Mutating a minibinder against an insect chemosensory protein

The target was a chemosensory protein from Neoptera: MKSLLILCLVIAAVWARPETYDTRYDDFDAETLVENVRLLKAYGHCFLGTGPCTPEGSDFKKTIPDALRTGCGKCTAKQRHLIRVVVQGFRSKTPDLWQQLVKKEDPNGQYKEIFTRFLNGSD

The starting minibinder was: GNEAEELYEIIRRLFPGRPLADIDFAAYSIFLLLSGDDDEEDRRFIQEQLQRRFSREEIEEVIREFEQ

Structure prediction before any mutation:
Amino acid sequence: MKSLLILCLVIAAVWARPETYDTRYDDFDAETLVENVRLLKAYGHCFLGTGPCTPEGSDFKKTIPDALRTGCGKCTAKQRHLIRVVVQGFRSKTPDLWQQLVKKEDPNGQYKEIFTRFLNGSD
Amino acid sequence: GNEAEELYEIIRRLFPGRPLADIDFAAYSIFLLLSGDDDEEDRRFIQEQLQRRFSREEIEEVIREFEQ
């Protein structure tokens, strides 16, 4: 019994949480962003490369391919919430823009299942 | 060019202690207000949310710097 308990603790320590994305955006007000279609489109066009990016928008844009491919595997809990709110905003209010983002980042639908599972999850 | 980036750098220079998320939000918000393409409801919403983060005087200062 003692050896099994020690083995469980060692296994838990070896499976430590992977590294996460930069947390400086964790306080971004995603709820306010999605309440206005013009503002939502401005960020969406930055992500597509069809509109201007701020320096912060450019930095966030760089994480989108990996977040899509991993189902937000490197996201913090705050980032998972933020991304779910923004994606739901794109899908409901700017569906054409959402389809362009998906086509740009996942043209073959390879990550559709993992990312959909992420979107529908709770943490 | 990139007017949203220019606005961001002006706001960051004028108000360096502000959270980067607020600076980013303000850059896009002011960019959209200056474009003049918003309907009145969208414009009012953007102005309201912007003024929760920056005073009217602060917003006017940013616009003065941008339009120089």

All structures and effects on binding below came from computation, not experiment.

1. When binder mutations Asn2 to Ile and Asp42 to Asn were modeled, the complex was greatly destabilized. Asn2 had rested on target Pro52 and hydrogen-bonded to the backbone of target Cys53, while Asp42 had hydrogen-bonded to target Asn36. The mutant could not be placed reliably, so neither mutation could be singled out. The starting design remained the parent sequence, the one on which the next mutant was built.

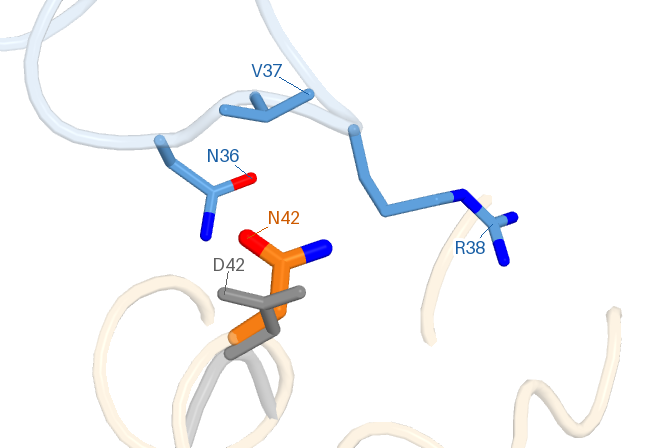
Asp42 to Asn, overlaid on the earlier pose near target Asn36, Val37 and Arg38, with the old side chain gray, the new one orange and target residues blue. Only one of the repeated predictions is pictured each time, with dashes for its possible hydrogen bonds; the text goes by what most predictions agree on, which may be fewer bonds.

2. Basically, Asp38 to Leu pushed predicted binding upward. This binder loop residue gave up a salt bridge with target Arg38 but still lay against it, perhaps because leucine suited the nonpolar stretch of the arginine side chain. Elsewhere, binder Leu20 reached target Arg24, and binder Asp24 stopped packing against target Tyr43. This mutant became the parent sequence.

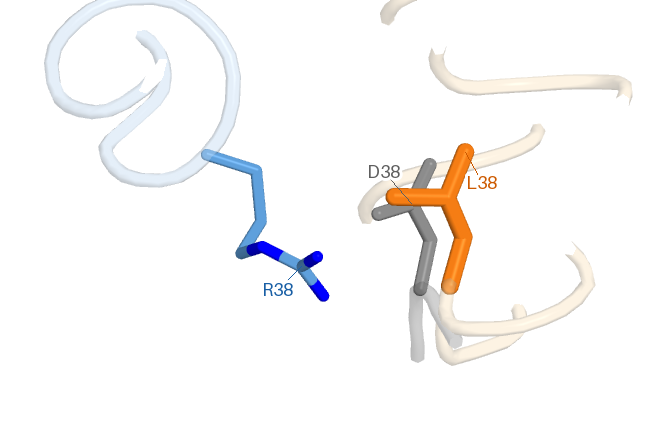
Asp38 to Leu, beside target Arg38.

3. Asp37 to Glu with Phe45 to Glu seemed to diminish predicted affinity sharply. In the binder's loop, Asp37 had held target Arg38 through a salt bridge and a backbone hydrogen bond, whereas Glu37 only grazed it. In helix 3, Phe45 had covered target Thr32, Glu35 and Asn36, whereas Glu45 just brushed the last two. Binder Asp42 also traded its hydrogen bond to target Asn36 for a salt bridge with Arg38. Either mutation could have done the damage, and both were dropped.

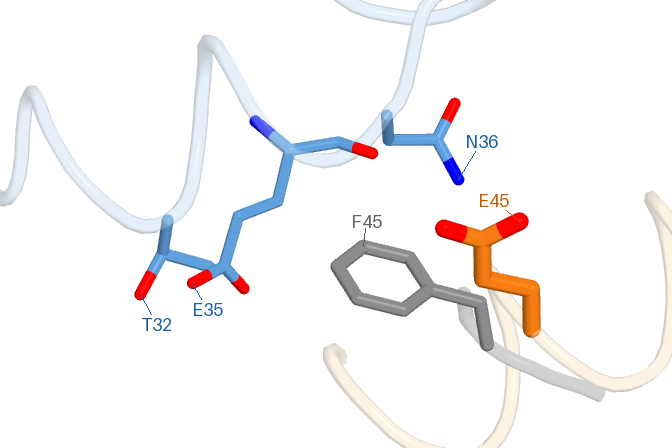
Phe45 to Glu, with target Thr32, Glu35 and Asn36.

4. If Asn2 to Gly and Leu38 to Val had gone ahead, the parent sequence would have been, by prediction, much the better binder. Both sat in binder loops, Asn2 against target Pro52 and Cys53, and Leu38 against target Arg38. Smaller side chains may have lost those contacts, but there was no dependable pose to check.

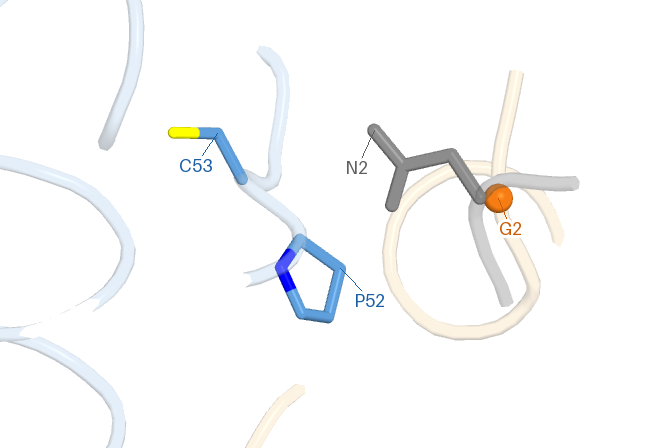
Asn2 to Gly, near target Pro52 and Cys53.

5. Ala4 to Ile plus Phe45 to Glu: a worse predicted binder, and not kept. In helix 1, Ile4 extended alanine's contact with target Pro52 to Cys53 and Thr54, but Glu45 again hardly reached target Glu35 and Asn36. Binder Asn2 and Asp42 lost their hydrogen bonds to the target too. Both Glu45 mutants had now suffered, suggesting that an acid was a poor substitute for a ring next to target Glu35.

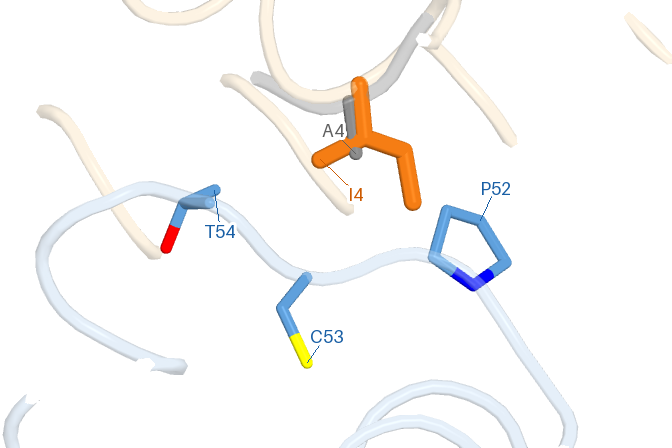
Ala4 to Ile, with target Pro52, Cys53 and Thr54.

6. Predicted binding with Tyr8 to Ser and Leu32 to Phe worsened drastically. Binder Tyr8 had lain across target Thr54, Pro55 and Glu56, hydrogen-bonding to the last, and Leu32 in helix 2 had met target Arg38, Leu39 and Ala42. Lost coverage and crowding were both plausible causes, but no trustworthy pose emerged. The parent sequence stood.

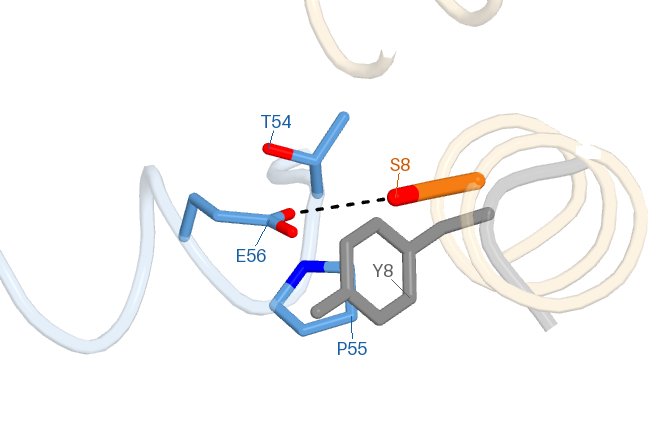
Tyr8 to Ser, near target Thr54, Pro55 and Glu56.

7. When Ala21 to Ser was modeled, the complex was destabilized. Alanine, in binder helix 2, had touched target Phe28, and serine touched target Asp29 instead. Binder Leu20 also lost target Arg24, and binder Phe45 lost target Thr32. The hydroxyl may have cost a nonpolar contact without earning a hydrogen bond in this setting, and the mutant was set aside.

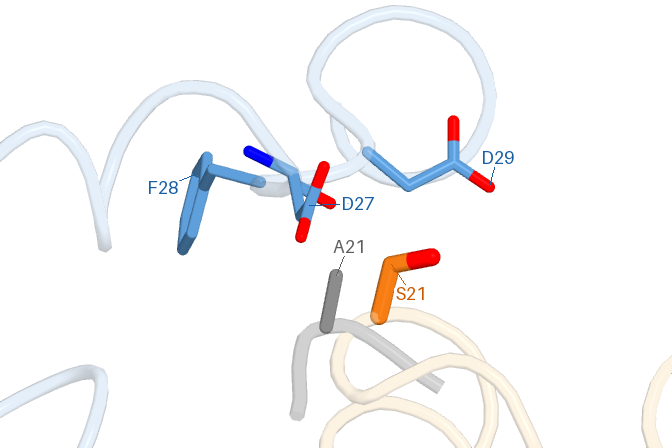
Ala21 to Ser, with target Asp27, Phe28 and Asp29.

8. Basically, Tyr28 to Phe with Ser29 to Gly pushed computed binding downward. In helix 2, the new ring still sat against target Ala42, Tyr43 and Thr54 and added Cys53, but tyrosine's hydrogen bonds to the backbone of target Pro52 and Thr54 were gone. Ser29 had only skimmed target Leu39, and glycine made no lasting contact. The missing hydroxyl was a likely cause, though glycine can also loosen a helix. Neither mutation was retained.

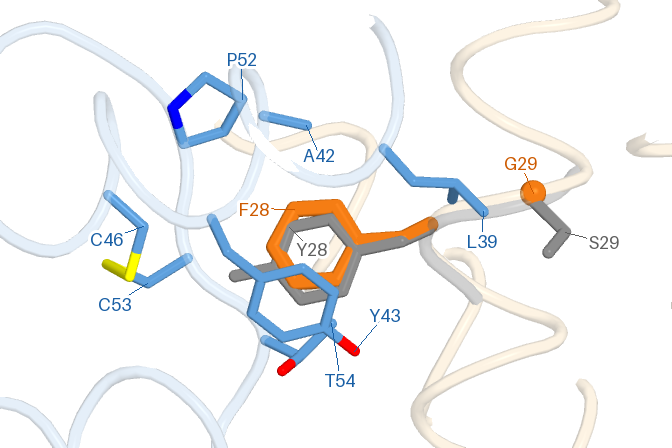
Tyr28 to Phe and Ser29 to Gly, with target residues including Leu39, Tyr43, Pro52 and Thr54.

9. Ile46 to Val seemed to diminish modeled affinity severely, so isoleucine stayed. This helix 3 residue had made only marginal contact with target Asn36, yet the mutant had no reliable placement. The contacts did not explain so large an effect.

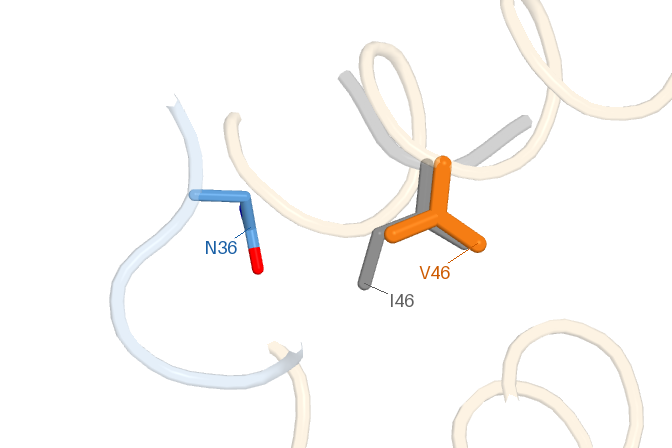
Ile46 to Val, near target Asn36.

10. Had Phe25 to Tyr and Phe31 to Ile gone ahead, the parent sequence would have been the far stronger predicted binder. In helix 2, Tyr25 kept target Thr32 and Leu39 and added Phe28, but Ile31 lost the contact its predecessor had made with target Pro52. Binder Leu32 also left target Ala42, and helix 3 contacts shifted. Aromatic rings often stack well on proline, so losing Phe31 may have mattered, although the pairing left that unproven.

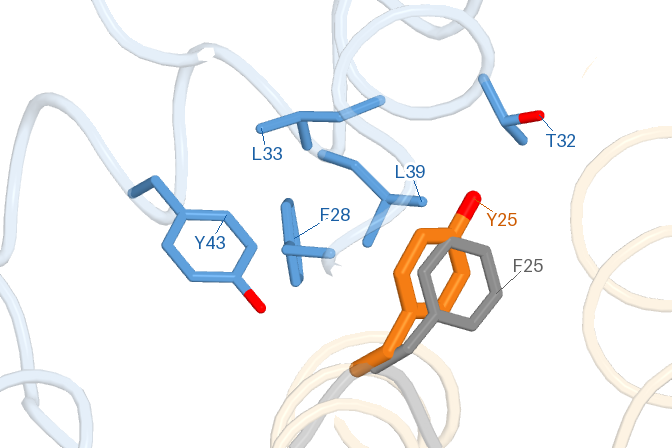
Phe25 to Tyr, with target Phe28, Thr32, Leu33, Leu39 and Tyr43.

11. Glu6 to Arg plus Gln49 to Asp: a better predicted binder. Position 6 in helix 1 made no consistent target contact either way. In helix 3, Asp49 replaced glutamine's packing against target Thr32 with a hydrogen bond to target Asn36, whose amide is a natural partner for a carboxylate. Binder Phe25 gained target Phe28 and Asp29, and binder Asp24 bonded to the backbone of target Glu56, while binder Tyr8 and Leu32 lost some packing. Asp49 looked the likelier contributor, but it was not tested alone. Both mutations entered the parent sequence.

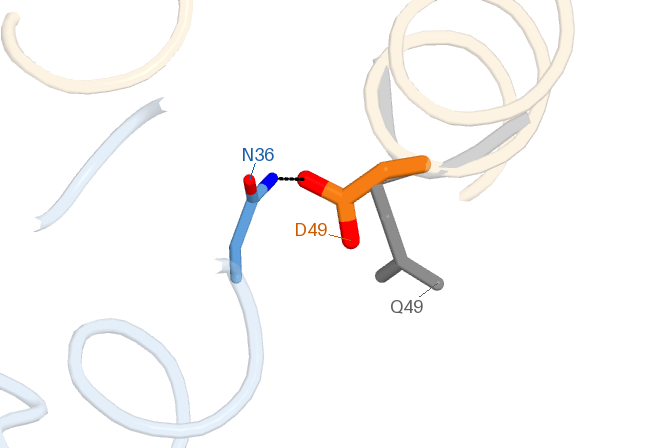
Gln49 to Asp beside target Asn36, with the old binder overlaid on the new pose.

12. Modeled binding with Tyr28 to His worsened greatly. Histidine still met target Ala42, Tyr43 and Thr54, plus Leu39, but made neither hydrogen bond to the backbone of target Pro52 and Thr54. Binder Tyr8 also lost its bond to target Glu56. The shorter ring probably could not fill the site and reach that backbone at once, and tyrosine was kept.

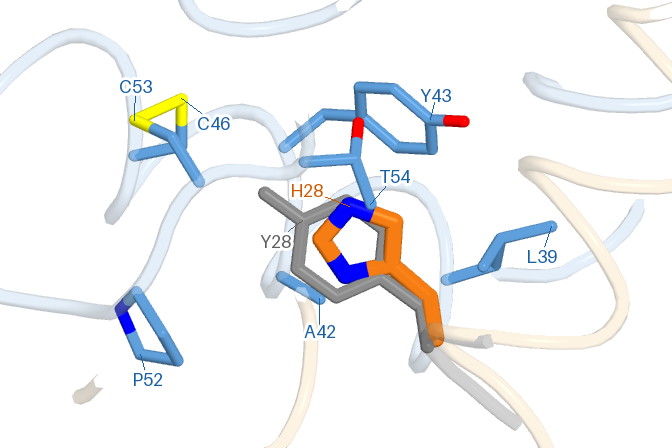
Tyr28 to His, with target residues including Ala42, Tyr43, Pro52 and Thr54.

13. When Ala4 to Pro and Ala21 to Ser were modeled together, the complex was stabilized. Pro4, near the start of helix 1 where proline is usually tolerated, touched target Thr54 as well as Pro52. This time Ser21 kept target Phe28 and hydrogen-bonded to the backbone of target Asp29, while binder Asn2 lost its bond to target Cys53. Serine alone had hurt an earlier parent, so the gain could have come from proline, from serine's new surroundings, or from both. The pair was carried forward.

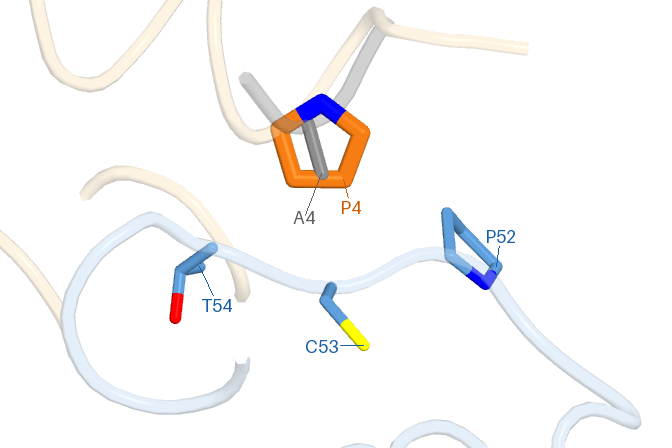
Ala4 to Pro, with target Pro52, Cys53 and Thr54.

14. Basically, Phe25 to Met left predicted binding about where it was. Methionine kept target Thr32, Leu33, Leu39 and Tyr43 but lost Phe28 and Asp29, and binder Asn2 regained its bond to the backbone of target Cys53. A flexible hydrophobic side chain apparently served this largely nonpolar patch about as well as a ring. The parent sequence retained Phe25.

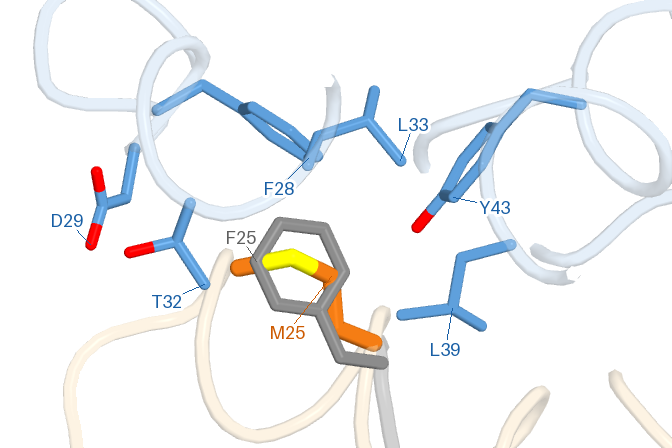
Phe25 to Met, with target Phe28, Asp29, Thr32, Leu33, Leu39 and Tyr43.

15. Phe25 to His with Ile46 to Arg seemed to cut predicted affinity steeply, and neither was adopted. His25 gained a hydrogen bond to the backbone of target Asp29 but let go of target Leu39 and Tyr43. Arg46 lay against target Asn36, whereas isoleucine had lain against target Arg38. Binder Asp24 also lost its bond to the backbone of target Glu56. Poorer hydrophobic packing or repulsion between the arginines could have been responsible.

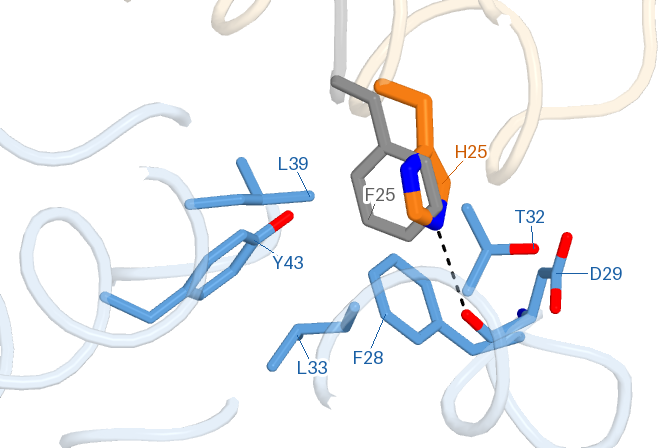
Phe25 to His, with target residues including Asp29, Leu39 and Tyr43.

16. If Ser21 to Trp and Asp24 to Leu had gone ahead, the parent sequence would have been expected to bind far better than the mutant. Ser21 had fitted against target Phe28 and Asp29, and Asp24, a turn further along helix 2, had hydrogen-bonded to target Tyr43, Thr54 and the backbone of Glu56. A leucine side chain cannot make those bonds, and tryptophan may have been too bulky, but without a credible pose both explanations remained guesses.

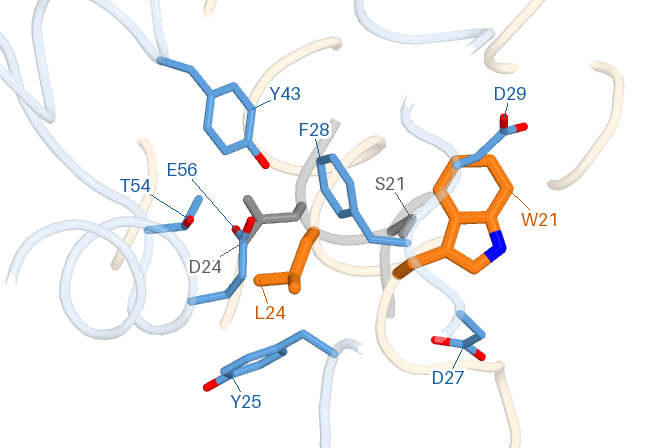
Asp24 to Leu and Ser21 to Trp, with target residues including Phe28, Asp29, Tyr43, Thr54 and Glu56.

17. Tyr28 to Val plus Asp49 to Trp: a much worse binder in the model, so both were discarded. Val28 reached only target Leu39 and Tyr43, giving up Ala42, Cys53 and the backbone bonds to Pro52 and Thr54. Trp49 leaned on target Thr32 instead of bonding to target Asn36. The result fitted the other replacements of binder Tyr28, though Trp49 may have shared the blame.

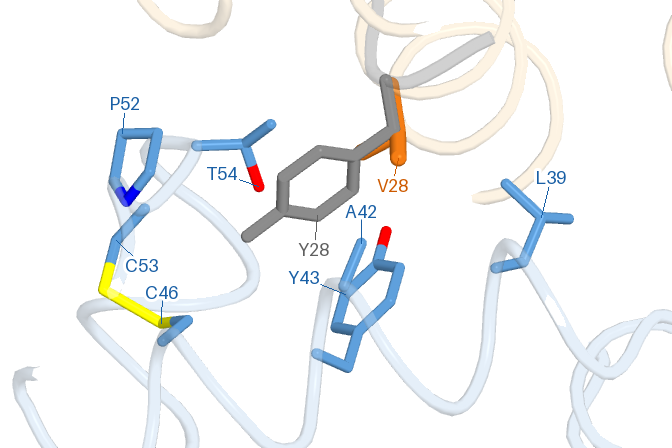
Tyr28 to Val, with target residues including Leu39, Tyr43, Pro52 and Thr54.

18. Computed binding with Asp42 to Glu and Arg53 to Tyr worsened sharply. In helix 3, Glu42 still touched target Arg38 but lost the salt bridge, perhaps because the extra carbon misplaced its charge. Arg53 had only glanced off target Asp29 and Thr32, and Tyr53 scarcely met Thr32. Binder Ser21 also lost its bond to the backbone of target Asp29. The parent sequence was left unchanged.

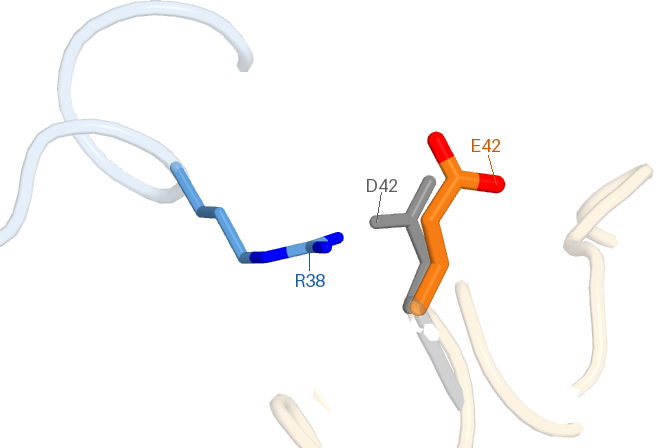
Asp42 to Glu beside target Arg38, with the old binder overlaid on the new pose.

19. When Pro4 to Tyr and Phe25 to Tyr were modeled, the complex was strongly destabilized, and the mutant was rejected. Pro4 had sat against target Pro52 and Thr54, and Phe25 in the patch around target Leu33, Leu39 and Tyr43. No convincing pose was available to explain the loss. Both Tyr25 mutants fared badly, hinting that a hydroxyl was unwelcome there, but each carried a second mutation.

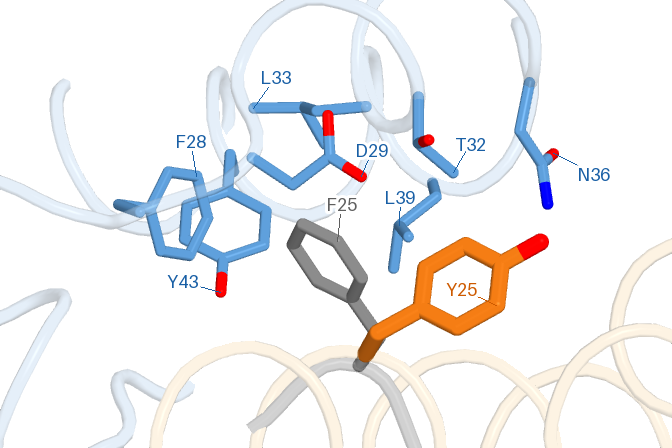
Phe25 to Tyr, with target residues including Thr32, Leu33, Leu39 and Tyr43.

The best design was mutant 13, predicted to bind far better than the start. It carried Ala4 to Pro, Glu6 to Arg, Ala21 to Ser, Asp38 to Leu and Gln49 to Asp.

Its sequence was: GNEPERLYEIIRRLFPGRPLSDIDFAAYSIFLLLSGDLDEEDRRFIQEDLQRRFSREEIEEVIREFEQ

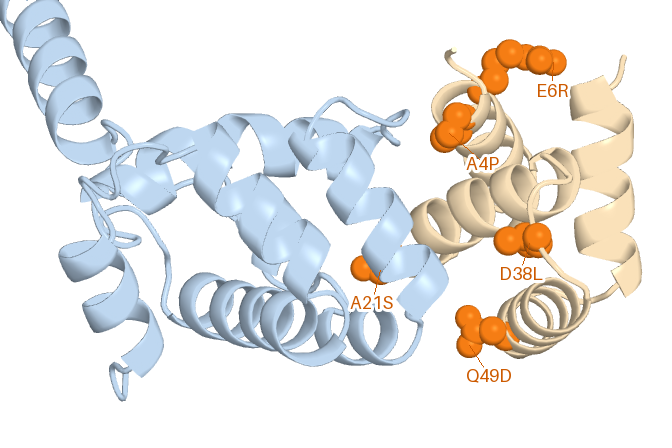
The whole final complex, with the target pale blue, the binder pale orange and side chains that differ from the start as orange spheres.

The predictions favored an interface centered on binder helix 2. Position 28 did best as tyrosine, packing against target Ala42 and Tyr43 while bonding to the backbone of target Pro52 and Thr54. Position 25 suited a large hydrophobic residue, Phe or Met, against target Leu33, Leu39 and Tyr43. Binder Asp24 supplied hydrogen bonds and binder Phe31 covered target Pro52, though neither was tested alone.

Around that center, the predictions favored binder Leu38 over Asp and Ile46 over Val. With less certainty, they favored binder Phe45 and Asp49 facing target Asn36, Asp42 paired with target Arg38, and a compact Pro4 against target Pro52, while the value of Ser21 remained unclear. They argued against replacing binder Tyr28 and, from paired mutations only, against polar rings at position 25, an acid at 45, and bulky nonpolar residues at 21 and 24.